A phenylalanine on a helix, flanked by other largely nonpolar side chains, was the most distinctive residue of this site on phosphoglucosamine mutase (Pmm-pgm) from Nitrososphaerota. No binding was measured, and every structure and outcome here was computed.

The target sequence: MTRLGDSRKHCVTTDKFIGIESNYMGKLFGTNGVRGVFSEDFTLEFVHDLVLAISTYFKEGTILVGYDGRDSSSVISKLVCSTLNFAGLDCHLAGLVPTPCLEFATKTLGYNGGIMITASHNPPEYNGIKPVASDGVEVSREDENVIEEIFFKKIGNKILLRGVQQKMMIERFKHISMG

The starting design, a 76-residue minibinder: MEILEEKEEEDGSRFAAVQFEYEGAVFRAVLAAAPGDQPMLLLKAPDGEFRPRTIDSFDDDEEVVEEVVEEYLEEQ

The predicted pose of the binder on its target:
Amino acid sequence: MTRLGDSRKHCVTTDKFIGIESNYMGKLFGTNGVRGVFSEDFTLEFVHDLVLAISTYFKEGTILVGYDGRDSSSVISKLVCSTLNFAGLDCHLAGLVPTPCLEFATKTLGYNGGIMITASHNPPEYNGIKPVASDGVEVSREDENVIEEIFFKKIGNKILLRGVQQKMMIERFKHISMG
Amino acid sequence: MEILEEKEEEDGSRFAAVQFEYEGAVFRAVLAAAPGDQPMLLLKAPDGEFRPRTIDSFDDDEEVVEEVVEEYLEEQ
């Protein structure tokens, strides 16, 4: 046993926390991003931690954020943008846009990445988060593995606790309040 | 108006990224049209704000772009 003799119960609990049971063997991403039921699986804490991991993957720069017309999308987009800012990234909000439009704009308008908030054809209580690389293509499976490693190893939380991201947010606040 | 990039998807969706100057400032926009959907325009202002808007067609894009820019400037 790699742990104190208790391993499988923690994995099962984590699987239920992030939603789809068959896709949760230490994974977040399915075929079309990370999906879950708003408020139940997509809690404020989960979305925040997921976006921190995505922010760590992007590292720096400006992220284009868009969403579909689901009721929860506007709320999630504000949390996503706030979390990006807390992580030291800029956020430009494209608003209500189709996924292909977000992807093309991410590439052609020079963003470091994009985040699309959508659950496609899932029931209305679902939503999802889909990161887009700077070339306007959904992040690769390899990149998804990197984001998952960051999320599960809590590297994003470690970076936050070291104060680097907090320092960047404080510098932005000081700049705005001094203007 | 300068076209920076164009793309057409296999399903017939068309996209164009454009750059233009209006009253001394440089703006960029993405024009998007999918078959069966109303075309839309995303205006990226010099400060990075976006103005998503539906438009009637790409043929009217210069007039629509100017209108969206004017609305943006009035809100500044």

That phenylalanine was the target's Phe104, on a helix with Pro100, Cys101, Ala105, Lys107, Thr108 and Leu109. The binder laid its first three strands against this helix. Its fourth and fifth strands reached the target's loop from Ala94 to Pro98, along with Leu64, His92 and Tyr111. Each round's swaps were made in the binder, on the best design so far.

Round 1 tried Glu5→Gln/Phe50→His, and predicted affinity held about steady. Gln5, on the first strand, still lay against the target's Phe104 and Thr108 but, being uncharged, lost the salt bridge to Lys107. On the fifth strand, Phe50 had covered the target's Leu64, Ala94, Leu109 and Tyr111, whereas His50 found no lasting partner. The binder also shifted, and the contacts did not explain why these losses cost so little. The starting design stayed.

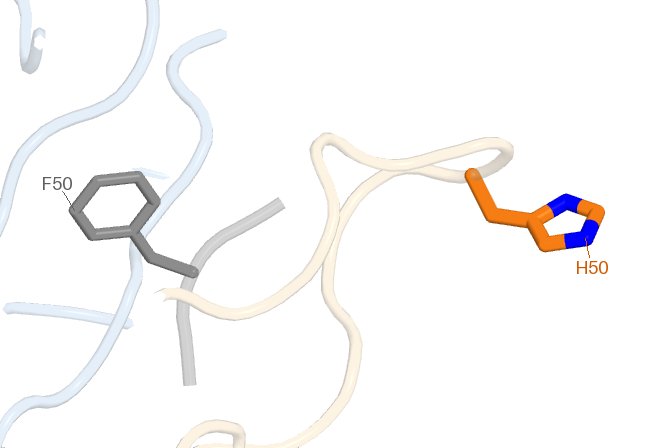
Phe50→His, with the old binder laid onto the new pose, the old side chain gray and the new orange; target residues, blue in the close-ups, are too distant to be drawn here. In every panel, a dashed line is a polar contact in that particular model; the text goes by what most predictions agree on, which may be fewer bonds.

I'd call round 2, Glu5→Leu/Phe15→Gln/Arg28→Glu, a heavy loser for predicted binding. The binder could no longer be placed reliably. Glu5 had paired with the target's Lys107, Phe15 on the second strand had covered Pro100, Cys101 and Phe104, and Arg28 on the third had leaned on Leu109. Polar glutamine may have suited that greasy patch poorly, but no swap could be blamed alone.

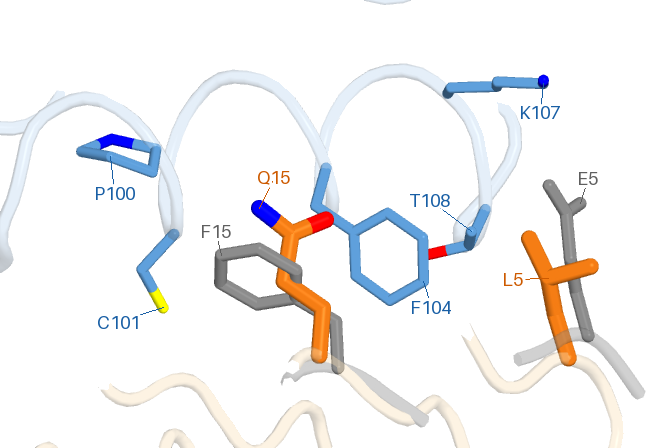
Glu5→Leu and Phe15→Gln, with the target's Pro100, Cys101, Phe104, Lys107 and Thr108.

In round 3, the computed effect of Glu5→Gly/Ala17→Val was strongly negative. Again no trustworthy pose emerged. Both original residues had touched the target's Phe104 and Thr108. Glycine removes the side chain and tends to loosen a strand, while valine adds branching where a methyl group had fitted. Either could have been responsible.

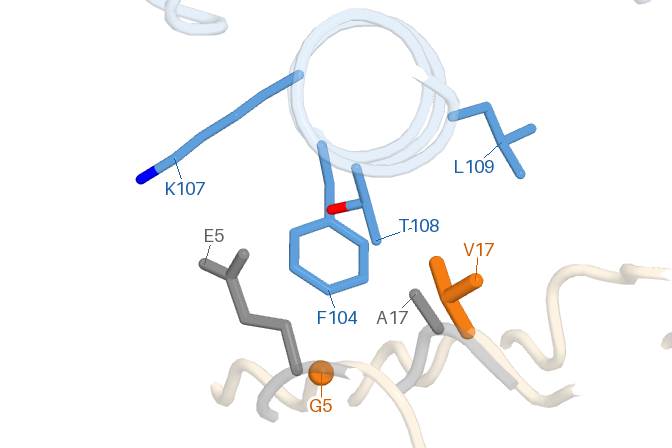
Ala17→Val and Glu5→Gly, with the target's Phe104, Lys107, Thr108 and Leu109.

With Pro52→Asn in round 4, binding was predicted to strengthen greatly. Proline, on the fifth strand, had simply rested against the target's Ala94, whereas asparagine hydrogen-bonded to that residue's backbone. A loop with exposed backbone groups offers partners to a short amide, which probably explained the gain, though removing proline may also have eased the strand. This became the best design so far.

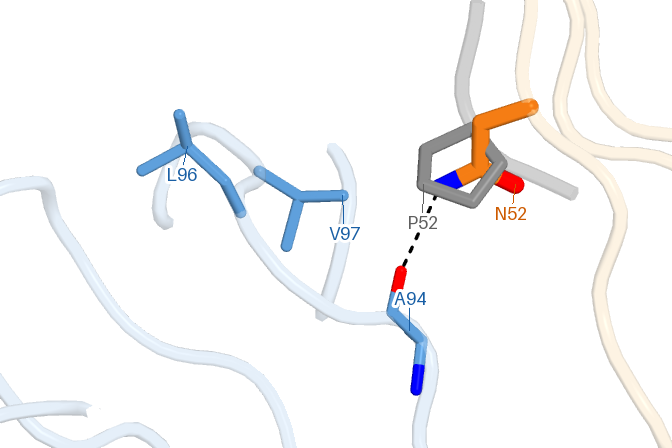
Pro52→Asn, with the target's Ala94, Leu96 and Val97.

Round 5, Arg28→Leu/Gly48→Thr, came out as very unfavorable for modelled binding. Leu28 only grazed the target's Leu109, and Thr48 lost the glycine's faint contact with His92. The binder moved, bringing its Leu43 against the target's Leu64, His92 and Ala94, but separating Ala32 from Cys101, Leu42 from Val97 and Lys44 from Leu109. A more hydrophobic residue beside Leu109 was evidently no guarantee of better packing.

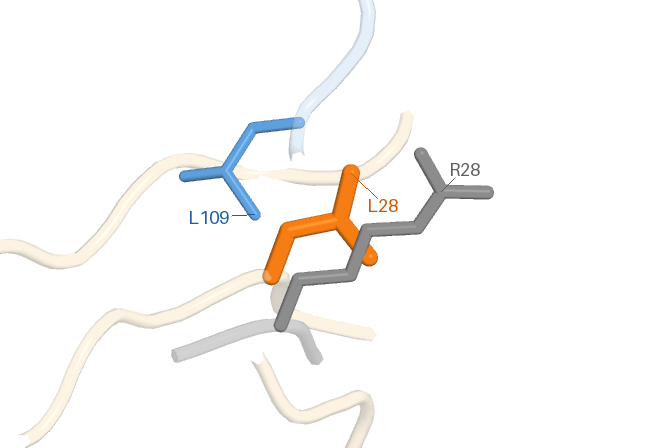
Arg28→Leu, with the target's Leu109.

For the round 6 variant, Arg28→Ile/Val30→Met, predicted affinity declined sharply. Ile28 scarcely reached the target's Leu109. Val30, on the third strand, had nestled among Phe104, Ala105 and Leu109, while methionine met Cys101 and Phe104 instead. New contacts formed elsewhere, but the binder's Glu5 and Ala17 left Thr108 and its Lys7 left Phe104. The longer side chain may have disturbed the fit along the helix, though the swaps were not separated.

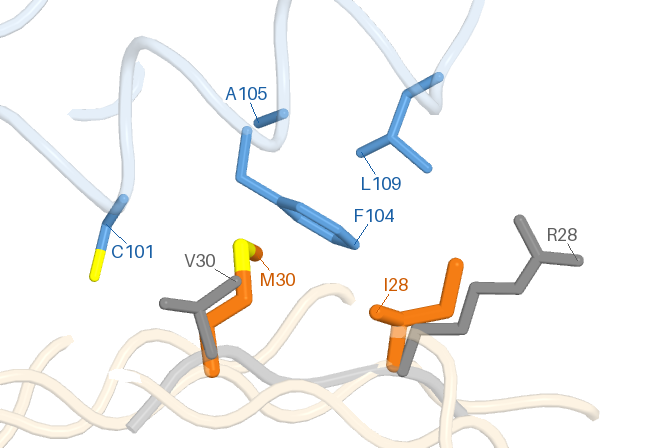
Val30→Met and Arg28→Ile, with the old binder laid onto the new pose and the target's Cys101, Phe104, Ala105 and Leu109.

I'd count round 7, Glu5→Met/Glu9→Lys/Phe15→Leu, a large loss in expected binding. The placement became too uncertain to read new contacts. The swaps removed the acid facing the target's Lys107, reversed a charge that had only brushed Pro100, and replaced the ring lying on Pro100, Cys101 and Phe104. Their separate shares were unknown.

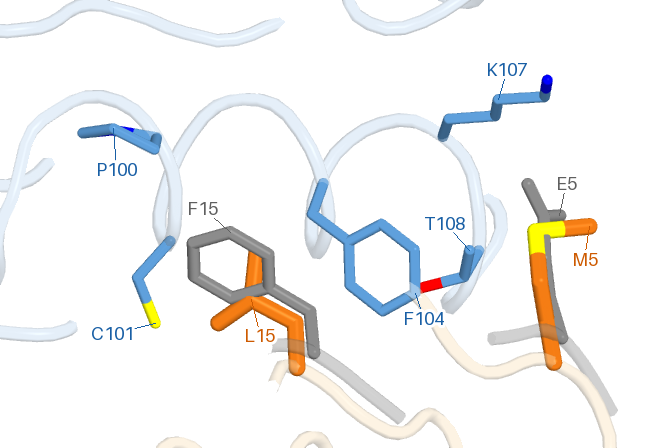
Phe15→Leu and Glu5→Met, with the target's Pro100, Cys101, Phe104, Lys107 and Thr108.

In round 8, the predicted effect of Phe15→Val/Lys44→Gln/Phe50→Leu was strongly positive. Val15 kept the target's Pro100 and Phe104 but released Cys101. Gln44, on the fourth strand, preserved lysine's contact with Leu109 and its hydrogen bond to that backbone, and turned plain contact with Tyr111 into a hydrogen bond. Leu50 traded the ring's broad footprint for His92 and Ala94. Nearby, the binder's Met40 gained Val97 and Cys101, and Leu42 moved from Val97 to Ala94. Smaller side chains and an amide able to both donate and accept may have seated the sheet better, but the credit belonged to the set. All three were carried forward.

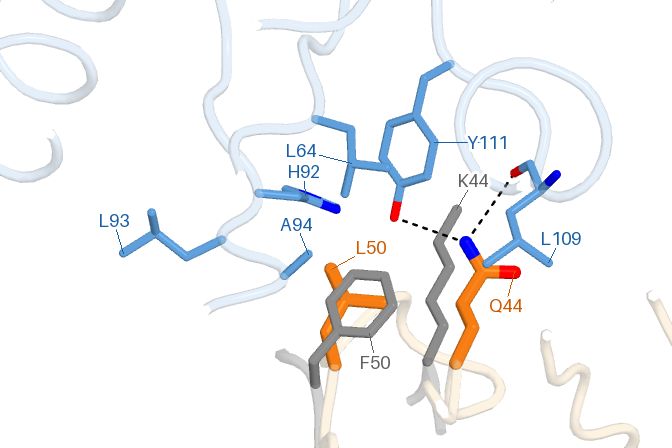
Phe50→Leu and Lys44→Gln, with the target's Leu64, His92, Leu93, Ala94, Leu109 and Tyr111.

With Ala16→His/Met40→Ser/Leu50→Val in round 9, binding was expected to weaken greatly. Position 16 remained at the fringe of the target's Phe104. Met40 had spanned Val97, Pro98 and Cys101, whereas serine just skimmed Pro98, and Val50 kept His92 but lost Ala94. Shortening these two side chains probably left nonpolar surface uncovered.

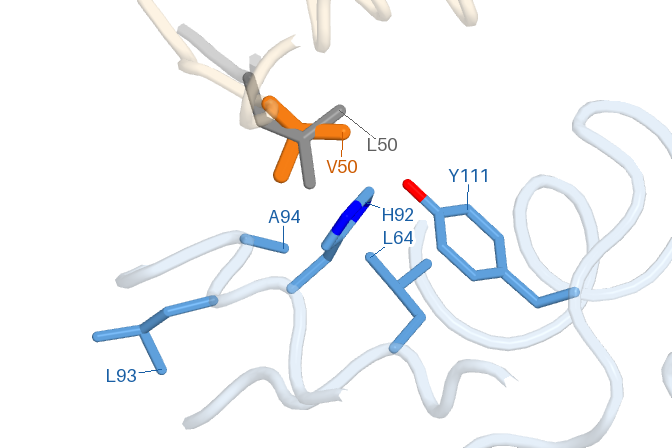
Leu50→Val, with the target's Leu64, His92, Leu93, Ala94 and Tyr111.

Round 10, Gln44→Asn/Gly48→Glu/Leu50→Met, was computed to be highly unfavorable. No dependable arrangement was found. Asparagine may have been too short to bridge the target's Leu109 backbone and Tyr111 as glutamine had. However, Gly48, whose backbone had hydrogen-bonded to His92, and Leu50, which had lain on His92 and Ala94, changed too, leaving the cause open.

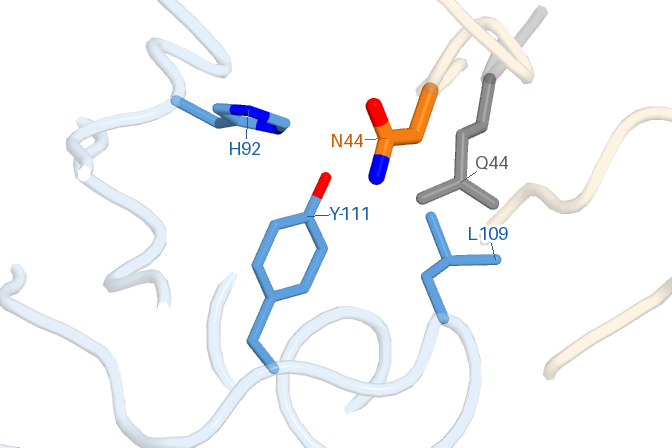
Gln44→Asn, with the variant laid onto the earlier design's pose and the target's His92, Leu109 and Tyr111.

For Glu5→Asp in round 11, modelled affinity stayed about level. The shorter acid kept the salt bridge to the target's Lys107 and the contact with Phe104, but no longer reached Thr108. The binder's Val30 also slipped off Phe104. Side-chain length seemed to matter little here, and the round 8 design remained the best so far.

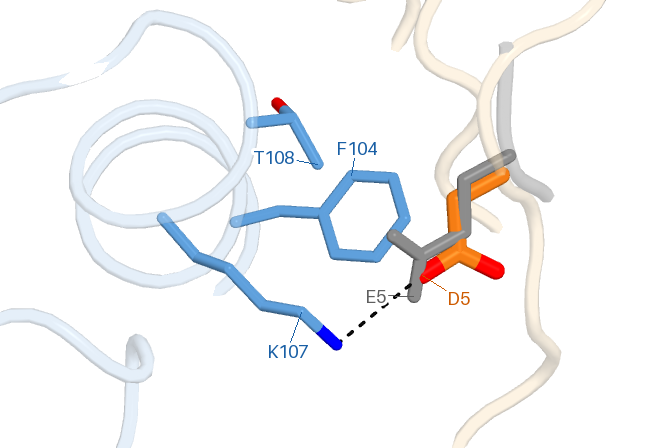
Glu5→Asp, with the target's Phe104, Lys107 and Thr108.

I'd call round 12, Val30→Leu, a loser by a wide margin in predicted binding. Leucine kept the target's Phe104 and Ala105 and gained Cys101, but lost Leu109. The binder's Asn52 added a hydrogen bond to the Leu96 backbone, yet Val15 left Pro100, Met40 left Pro98 and Leu42 left Cys101. Together with the earlier methionine, this suggested that extra length at position 30 pushed its neighbors off the target.

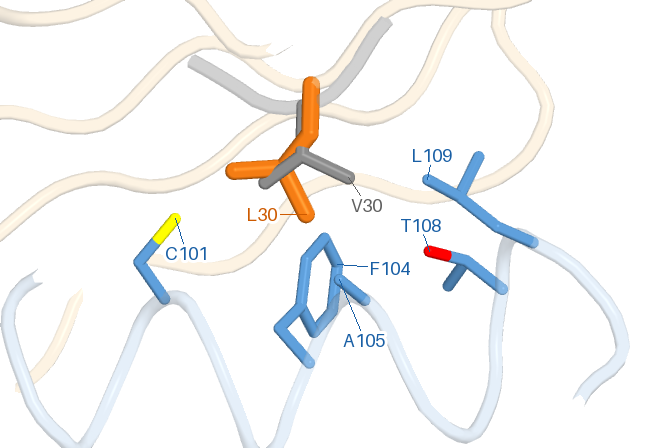
Val30→Leu, with the target's Cys101, Phe104, Ala105, Thr108 and Leu109.

In round 13, the modelled effect of Leu42→Ser was markedly negative. Leucine, on the fourth strand, had bridged the target's Ala94 and Cys101, while serine made only glancing contact with Val97 and Cys101. The binder's Leu50 exchanged His92 for Leu64 and a backbone hydrogen bond with Leu93, while Met40 lost Cys101 and Glu5 lost Thr108. A small polar group probably left a gap between loop and helix.

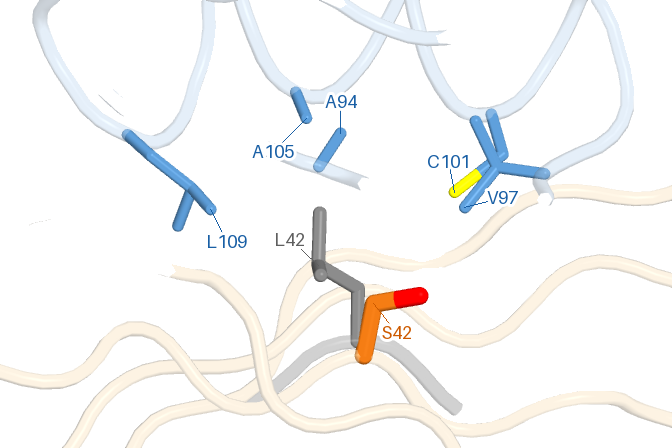
Leu42→Ser, with the target's Ala94, Val97, Cys101, Ala105 and Leu109.

With Ala17→Lys in round 14, binding was predicted to weaken. Lysine kept alanine's contacts with the target's Phe104 and Thr108 and hydrogen-bonded to the Thr108 backbone. The binder's Glu5 switched from packing to hydrogen bonding with Thr108, and Leu50 gained Leu93. However, Gln44 lost its bond to the Leu109 backbone and Met40 lost Cys101. Making room for the long side chain apparently cost more than the new bonds returned.

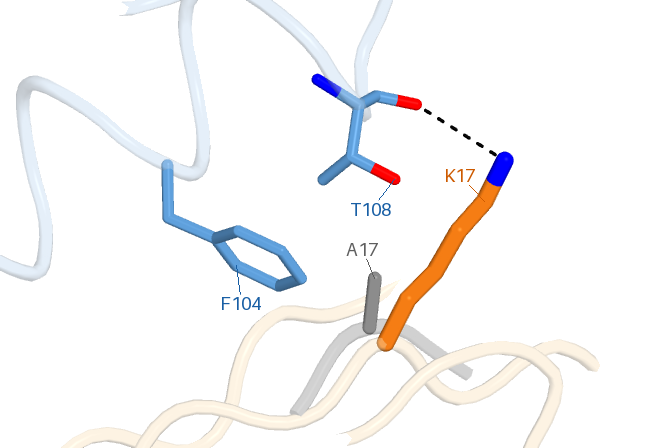
Ala17→Lys, with the target's Phe104 and Thr108.

Round 15, Val15→Ala/Ala29→Leu, proved very unfavorable in the prediction. Ala15 still met the target's Phe104 but fell short of Pro100, and Leu29 lost alanine's marginal contact with Leu109. The binder's Leu50 left His92, while Asn52 gained a bond to the Leu96 backbone. Uncovering Pro100 may have hurt, but so might extra bulk at position 29, which probably faced the binder's interior.

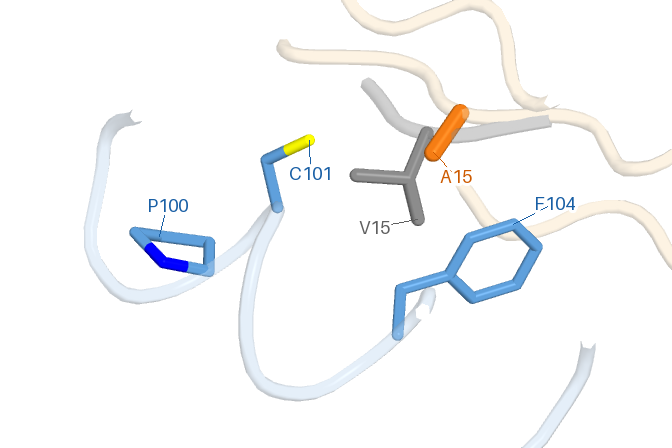
Val15→Ala, with the target's Pro100, Cys101 and Phe104.

For the round 16 variant, Glu6→Thr/Ala34→Glu, predicted affinity improved. Position 6 only brushed the target's Phe104, before and after. Ala34, in a binder loop, had lacked a stable partner, whereas glutamate lay against Pro98 and Pro100, presumably through its methylene groups. The binder's Val30 gained Cys101, although Glu9 came near the like-charged Glu103. The added proline coverage was a plausible cause, but neither swap was tested alone. Both were kept.

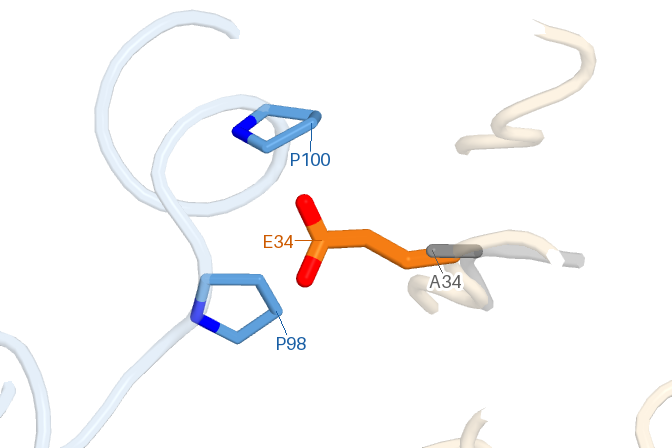
Ala34→Glu, with the target's Pro98 and Pro100.

That design was the best overall, with a confidently modelled interface and far better predicted binding than the start. It carried Glu6→Thr/Phe15→Val/Ala34→Glu/Lys44→Gln/Phe50→Leu/Pro52→Asn.

The final sequence: MEILETKEEEDGSRVAAVQFEYEGAVFRAVLAAEPGDQPMLLLQAPDGELRNRTIDSFDDDEEVVEEVVEEYLEEQ

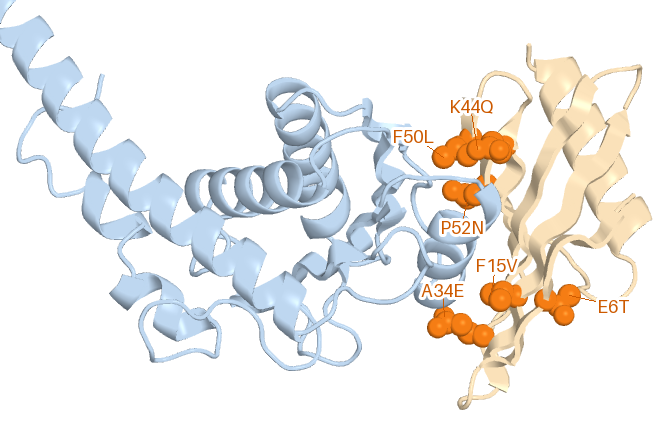
The whole final complex, with the target pale blue, the binder pale orange and the side chains that differ from the start as orange spheres.

Overall, the predictions favored compact nonpolar side chains against the target's helix around Phe104: valine at binder positions 15 and 30, and alanine at 17. They favored longer ones toward the target's loop, with Met40 on Val97, Pro98 and Cys101, Leu42 between Ala94 and Cys101, and Leu50 on His92 and Ala94. Amides suited the polar anchors, with Asn52 bonding to the Ala94 backbone and Gln44 to the Leu109 backbone and Tyr111. At the rim, either acid at position 5 could face Lys107, and Glu34 could cover the prolines. The support for Val15, Glu34, Met40, Gln44 and Leu50 came only from combined swaps.

The clearest things to avoid, by these predictions, were a longer side chain at 30, a bulky one at 17, and a small polar one at 42. Replacing Arg28 or Gly48 also fared badly, though always alongside other swaps. Extra hydrogen bonds were not favored when they came at the expense of the surrounding packing.